User: The target is crossover junction endodeoxyribonuclease RuvC from Thermosipho melanesiensis.

Target sequence: MKIIGIDPGYGILGYGVLEKSGNKISHITHGVITTDKELSMYKRLQVIYEEFLRLLKEYSPDACAIESLFFYKNVKTAIRVGEARGVILLATSQMDLPLYEFTPYQVKNNITGYGHSDKKQVQKMVKMLLNLDKIPRPDDAADALAVAWCLAVETRF

Starting minibinder: SNLSIEELRDLLEQQMAELYDRRNQEGLDILGVIKVFLLANRAAYSEDAEERQRALAQAREKFEQVPGLTEEERAKLQGIVDIAAAIVERQ

The two are predicted to dock like this:
Amino acid sequence: MKIIGIDPGYGILGYGVLEKSGNKISHITHGVITTDKELSMYKRLQVIYEEFLRLLKEYSPDACAIESLFFYKNVKTAIRVGEARGVILLATSQMDLPLYEFTPYQVKNNITGYGHSDKKQVQKMVKMLLNLDKIPRPDDAADALAVAWCLAVETRF
Amino acid sequence: SNLSIEELRDLLEQQMAELYDRRNQEGLDILGVIKVFLLANRAAYSEDAEERQRALAQAREKFEQVPGLTEEERAKLQGIVDIAAAIVERQ
């Protein structure tokens, strides 16, 4: 079972791909989709959509995990993140890809055991649990791996 | 020796990583081991005294239920639970 996790951050979208086989969870890849700030928002959304479809074709995941849209102090930021999420939701629907959502609390709790853990604790646990040589960078990619981890541990046999 | 809480937390992380690096072998309940790790972390880091005590008790209970451990692996996992207990006791 192959899982793609998504961190729909503003301006940078994180992704991570894990494979679950029996009780083993393995790292496949991680990275980010970035868009040029000089493009109109609808052109930036097109880039996100096309790059995400390319990832789906390249890695052929069986399910997608995404972090829930949560509170943002800036309304414009919240709207832009919501628009990016909508593009991801549309692409998963078109590809008949099951989609699962996790709150920030659920992500932290599933990766560290403590739902109020800080970002450094999450990143250290991501490195350890996925047997990585280094903490994944950038932060958005590490967060996306943590989201994928939540789905991997919840899909039990 | 007289390790600080911070030093005990670093030791906890180190011991978890060392045990986990050797855990890709057949017949192992790796998800059971991970559950013990997460409960030990909750005990080590929670700011709520009752939550720390509950997490430690749960870690001990889950540790006893993990199947497929060699004696060396069991001793290492017991050591992890013991570090978490030392952290809880000092708080």

All structures and effects here are computed predictions, with no experimental confirmation.

In which direction does histidine in place of binder Tyr20 push binding? The tyrosine lies against target Met128 and Leu129, hydrogen-bonding to the latter's backbone.

Reply: Sharply downward, in the prediction. No reliable pose emerges, perhaps because histidine is too short to reproduce those contacts. The starting design remains the reference.

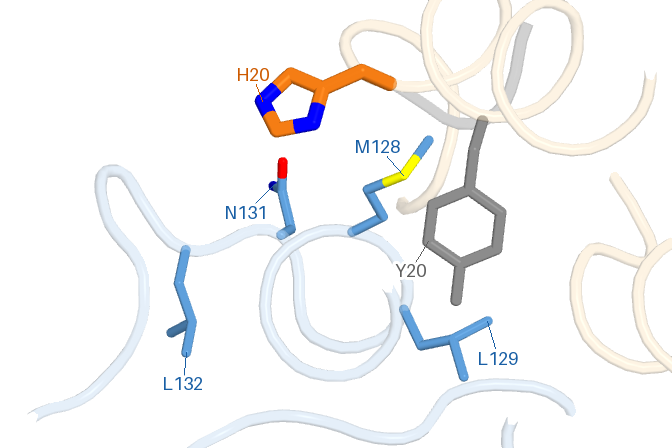
Histidine (orange) in place of Tyr20 (gray), with target Met128, Leu129, Asn131 and Leu132 (blue). Each close-up shows one of several predicted models, with close polar atoms joined by dashes; a bond that most other predictions lack is treated as absent in the text.

User: How's binding affected by leucine in place of both Ile30, which grazes target Asn23, and Phe37, which rests on target Met128?

Reply: Very negatively, as modelled. The binder's placement becomes uncertain. Losing the aromatic ring may matter, but neither substitution is isolated.

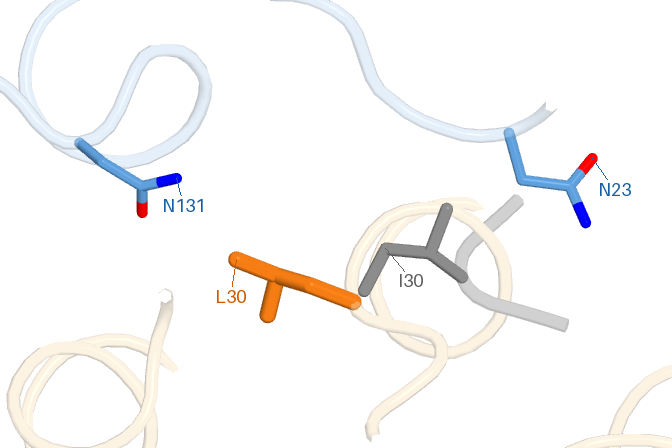
Leucine in place of Ile30, with target Asn23 and Asn131.

User: How do isoleucine, valine and threonine in place of Asp21, Ile30 and Asn41 change affinity? The first two brush target Asn131 and Asn23; Asn41 hydrogen-bonds to target Thr112's backbone.

Reply: Predicted affinity falls steeply, with no dependable pose. Threonine may not reach that backbone, though any of the three could be responsible.

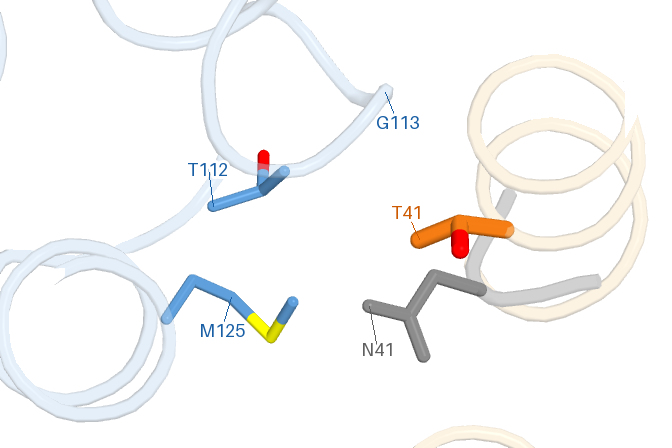
Threonine in place of Asn41, with target Thr112, Gly113 and Met125.

User: Which way do glutamate in place of Asn41 and histidine in place of Arg42 push binding? Alongside Asn41's bond, Arg42 hydrogen-bonds to target Asn109 and Gly113's backbone.

Reply: Far downward, by prediction. No convincing complex forms, possibly because two neighboring backbone bonds are disturbed together.

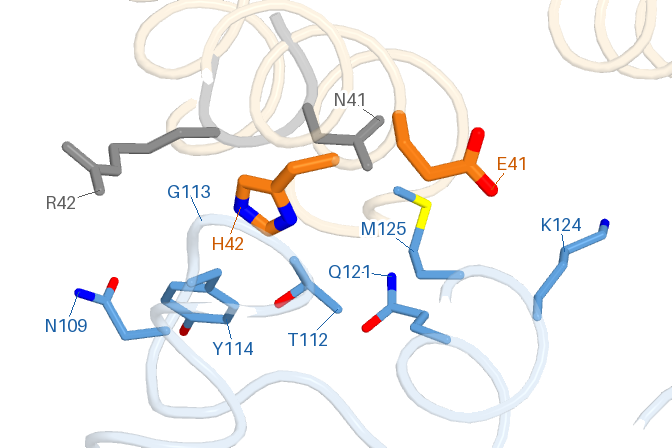
Glutamate and histidine in place of Asn41 and Arg42, with target Asn109, Thr112 and Gly113.

User: How's binding affected by serine alone in place of Arg42, the partner of target Asn109 and Gly113?

Reply: It isn't, really, as modelled. Serine keeps only the Gly113 bond, suggesting that the Asn109 bond is dispensable. The reference stays.

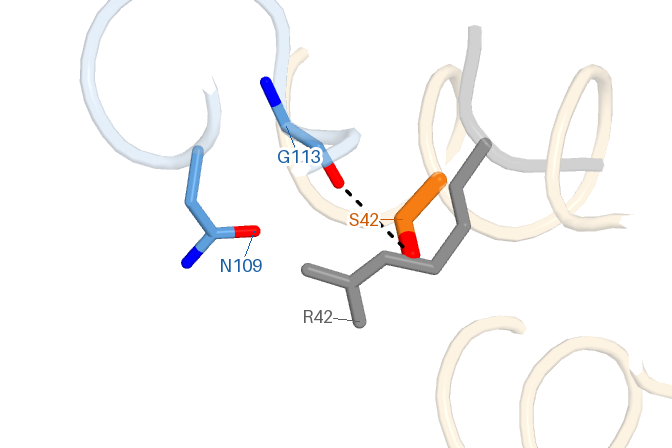
Serine in place of Arg42, with target Asn109 and Gly113.

User: How does leucine in place of Glu13, Arg42 and Glu51 change affinity? Besides Arg42's two bonds, Glu13 forms a salt bridge with target Lys124; Glu51 has no lasting contact.

Reply: Expected affinity drops greatly, and the pose is unresolved. Leucine side chains cannot make those polar contacts, a plausible cause.

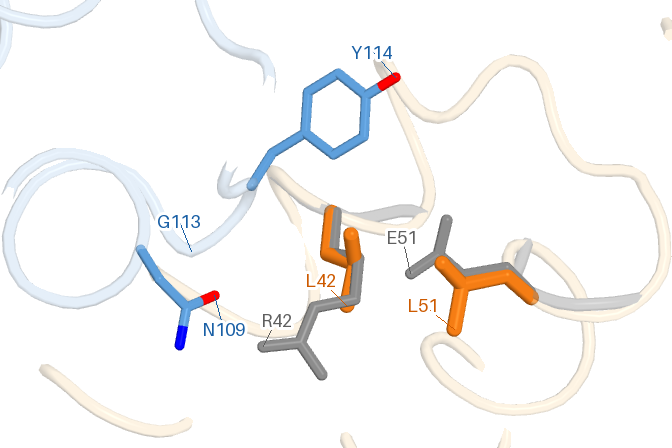
Leucines in place of Arg42 and Glu51, overlaid on the reference pose, with target Asn109, Gly113 and Tyr114.

User: In which direction do arginine in place of Glu13 and histidine in place of Leu38 push binding? Glu13 pairs with target Lys124; Leu38 sits against target Thr112 and Gly113.

Reply: Downward, the prediction says, with no trustworthy pose. Charge repulsion or an ill-fitting histidine ring could explain it.

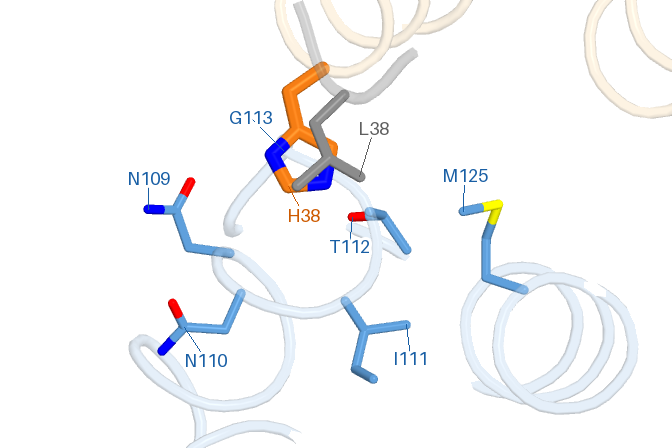
Histidine in place of Leu38, with target Thr112 and Gly113.

User: How's binding affected when arginine in place of that salt-bridging Glu13 accompanies tyrosine in place of Ile30, which skims target Asn23?

Reply: Hardly at all, as computed, so neither is kept. Arg13 has no steady partner, and Tyr30 still skims Asn23. The bridge appears expendable, implicating His38 in the previous mutant.

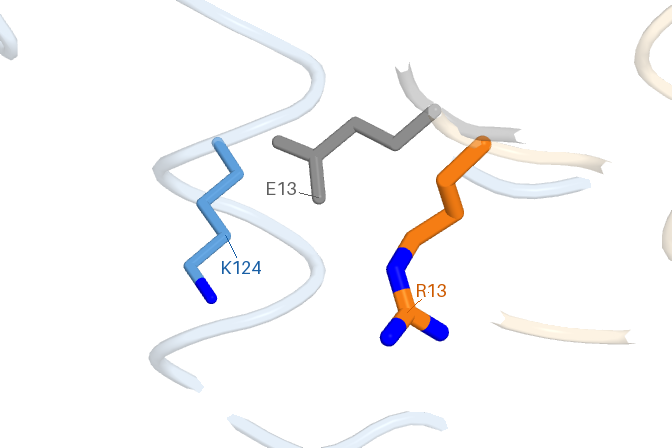
Arginine in place of Glu13, with target Lys124.

User: How does serine in place of Tyr45, which leans on target Tyr114 and Gln121, change affinity?

Reply: It lowers predicted affinity greatly. The binder finds no reliable position, probably because serine cannot replace the ring's broad packing surface.

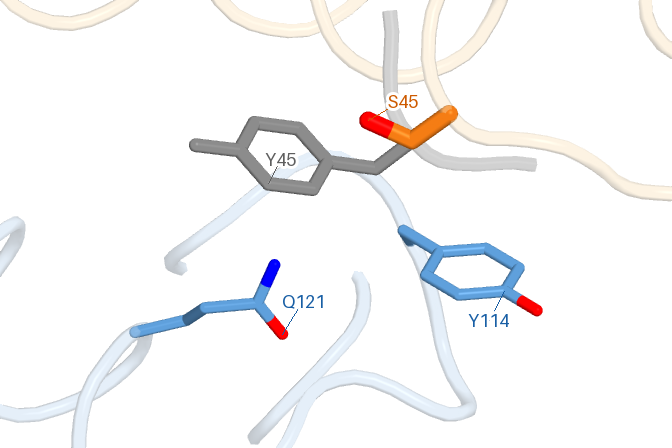
Serine in place of Tyr45, overlaid on the reference pose, with target Tyr114 and Gln121.

User: Which way does threonine in place of Arg42, bonded to target Asn109 and Gly113, push binding?

Reply: Nowhere; predicted binding stays about level, and the reference stands. Like serine, threonine retains the Gly113 backbone bond, so a small hydroxyl side chain seems sufficient.

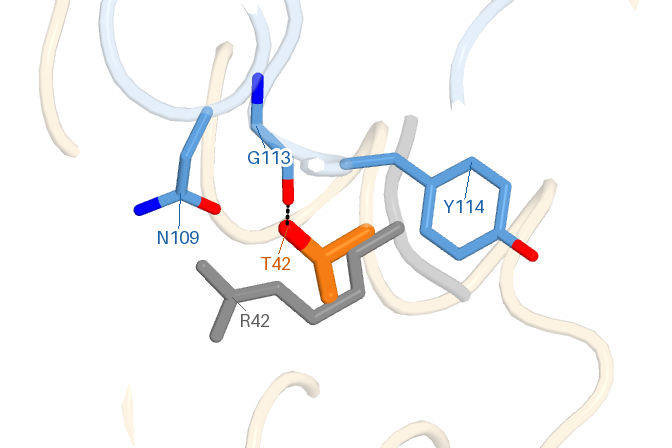
Threonine in place of Arg42, with target Asn109, Gly113 and Tyr114.

User: How's binding affected by glutamine, asparagine and proline in place of Ala17, Phe37 and Leu38? The first two contact target Met128, the third target Thr112 and Gly113.

Reply: Very negatively, in a prediction with no settled pose. Proline may distort the second helix, while polar residues may suit Met128 poorly.

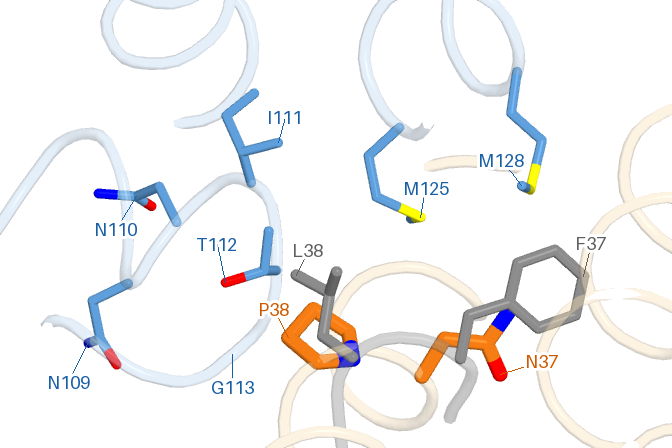
Asparagine and proline in place of Phe37 and Leu38, with target Thr112, Gly113 and Met128.

User: How does affinity change with valine in place of Ala17 and phenylalanine in place of Arg42 and Glu51? Ala17 meets target Met128, Arg42 target Asn109 and Gly113, and Glu51 nothing consistently.

Reply: Modelled affinity falls sharply, leaving the pose uncertain. Crowding at Met128 or losing the Gly113 bond could contribute.

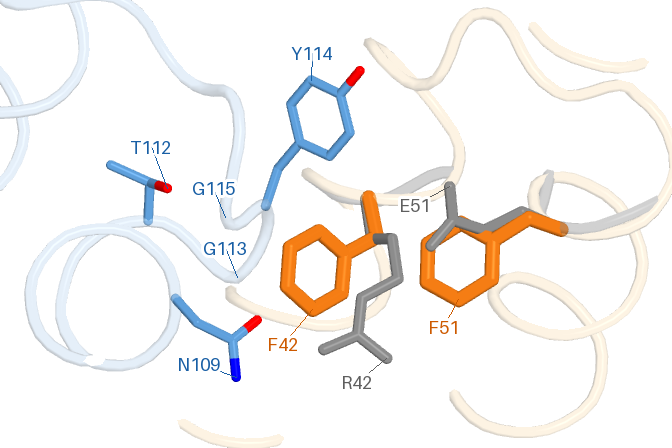
Phenylalanines in place of Arg42 and Glu51, overlaid on the reference pose, with target Asn109, Gly113 and Tyr114.

User: In which direction does glutamine in place of Asp29, a loop residue grazing target Asn23, push binding?

Reply: Steeply downward, as predicted, with no credible pose. So slight a contact doesn't explain it.

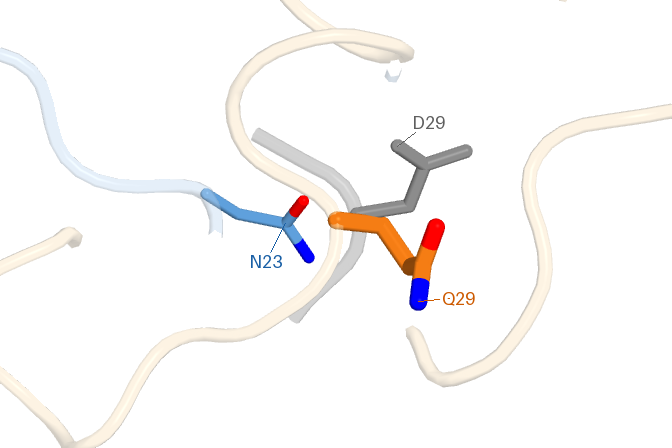
Glutamine in place of Asp29, with target Asn23.

User: How's binding affected by methionine in place of Arg42, with its bonds to target Asn109 and Gly113?

Reply: Very negatively, as computed, and placement is unreliable. Since serine and threonine are tolerated, hydrogen bonding seems to matter more here than length.

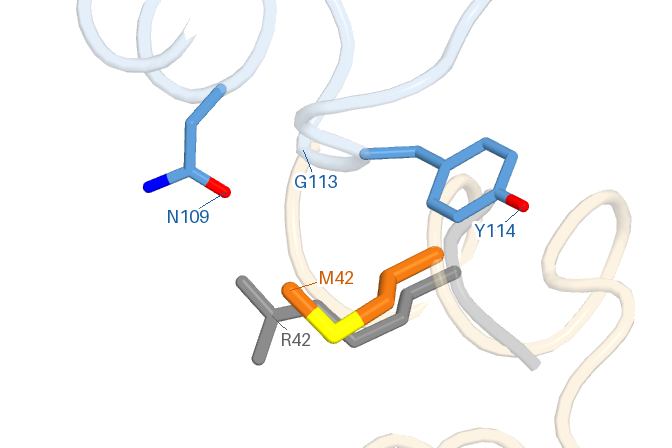
Methionine in place of Arg42, with target Asn109, Gly113 and Tyr114.

User: How does glutamine in place of Asp21, which brushes target Asn131 from the first helix, change affinity?

Reply: It raises predicted affinity, and this mutant becomes the reference. Gln21 has no persistent partner on the target, so contacts leave the gain unexplained.

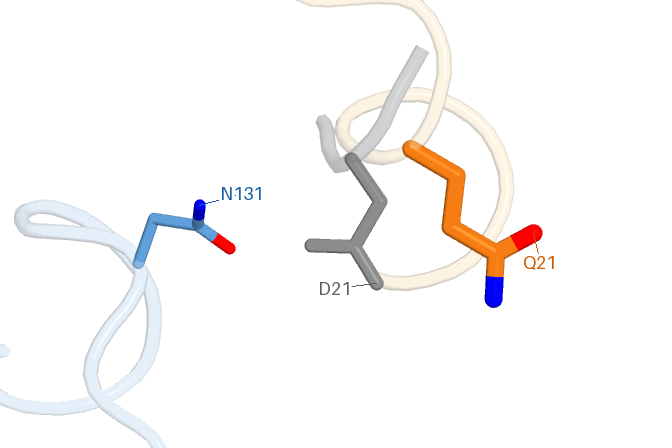
Glutamine in place of Asp21, with target Asn131.

User: Which way do valine in place of Ile34 and histidine in place of Tyr45 push binding? Ile34 nestles against target Leu129 and Trp149; Tyr45 now rests only on target Tyr114.

Reply: Upward, in the prediction, so both join the reference. Valine keeps both contacts, and histidine adds a hydrogen bond to Tyr114 while still packing there. Binder Asp29 loses a bond to target Asn23. A hydrogen-bonding ring may help at 45, but valine's share is unknown.

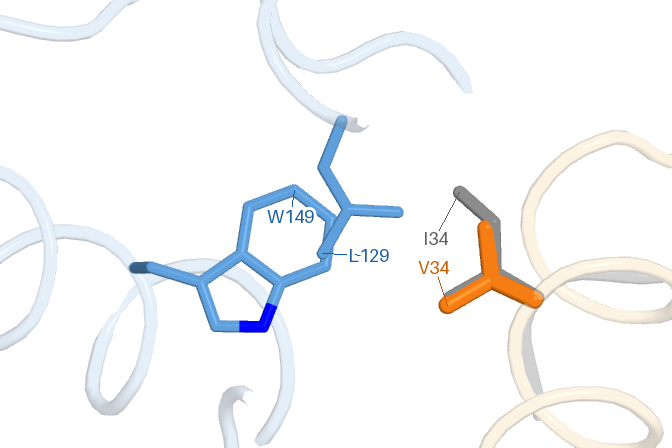
Valine in place of Ile34, with target Leu129 and Trp149.

User: How's binding affected by glutamine in place of Met16 and Leu38, with aspartate back in place of Gln21? Met16 lies on target Met128, Leu38 on target Thr112 and Gly113, and Gln21 has no steady contact.

Reply: Positively, as modelled, and all three carry forward. Gln38 hydrogen-bonds to the backbones of target Asn110 and Ile111 while resting on Thr112. Asp21 forms a salt bridge with target Lys127, and Gln16 only skims target Gln121, Met125 and Met128.

The pose shifts: binder Tyr20 trades target Leu129 for Lys127 and Asn131, bonding to Lys127's backbone, and binder Leu31 leaves target Asn23. The new polar contacts plausibly outweigh the lost packing, though no single substitution can be credited.

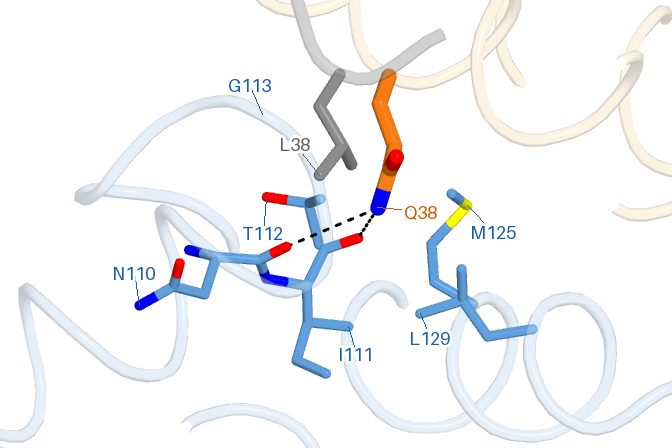
Glutamine in place of Leu38, with target Asn110, Ile111 and Thr112.

User: How do tyrosine, lysine and alanine in place of Arg22, Arg42 and Glu50 change affinity? Only Arg42 has steady contact, lying against target Gly113 and bonding to its backbone.

Reply: They lower expected affinity, so the reference holds. Lys42 merely grazes Gly113, while Tyr22 and Ala50 find no lasting partner. The lost backbone bond may be responsible, even though binder His45 regains its bond to target Tyr114, but lysine isn't tested alone.

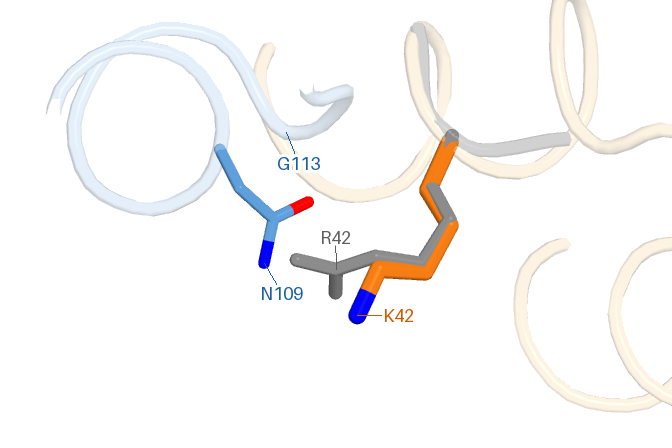
Lysine in place of Arg42, with target Asn109 and Gly113.

User: Which design is best overall, and what does this target want?

Reply: The design with Gln16, Val34, Gln38 and His45, predicted to bind far better than the start: SNLSIEELRDLLEQQQAELYDRRNQEGLDILGVVKVFQLANRAAHSEDAEERQRALAQAREKFEQVPGLTEEERAKLQGIVDIAAAIVERQ

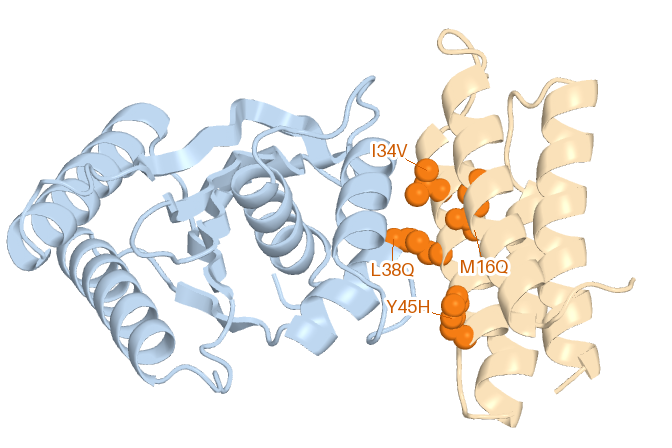
The final complex, with the target pale blue, the binder pale orange and side chains differing from the start as orange spheres.

The predictions favor a hydrophobic patch against target Met128 and Leu129, formed by binder Leu31, Val34 and Phe37. Binder Tyr20 adds packing and bonds to the backbones of target Lys127 and Leu132. Nearby, binder Asp21, Arg23 and Glu13 pair with target Lys127, Asp133 and Lys124, though that last bridge looks dispensable.

Along the target backbone from Asn110 to Gly113, they favor hydrogen-bonding binder side chains: glutamine at 38, asparagine at 41 and arginine at 42, where serine or threonine also serves in the starting design. Position 45 appears to need a ring against target Tyr114.

They disfavor histidine at binder position 20, glutamine at 29, serine at 45, hydrophobic residues at 42 and, less certainly, histidine or proline at 38.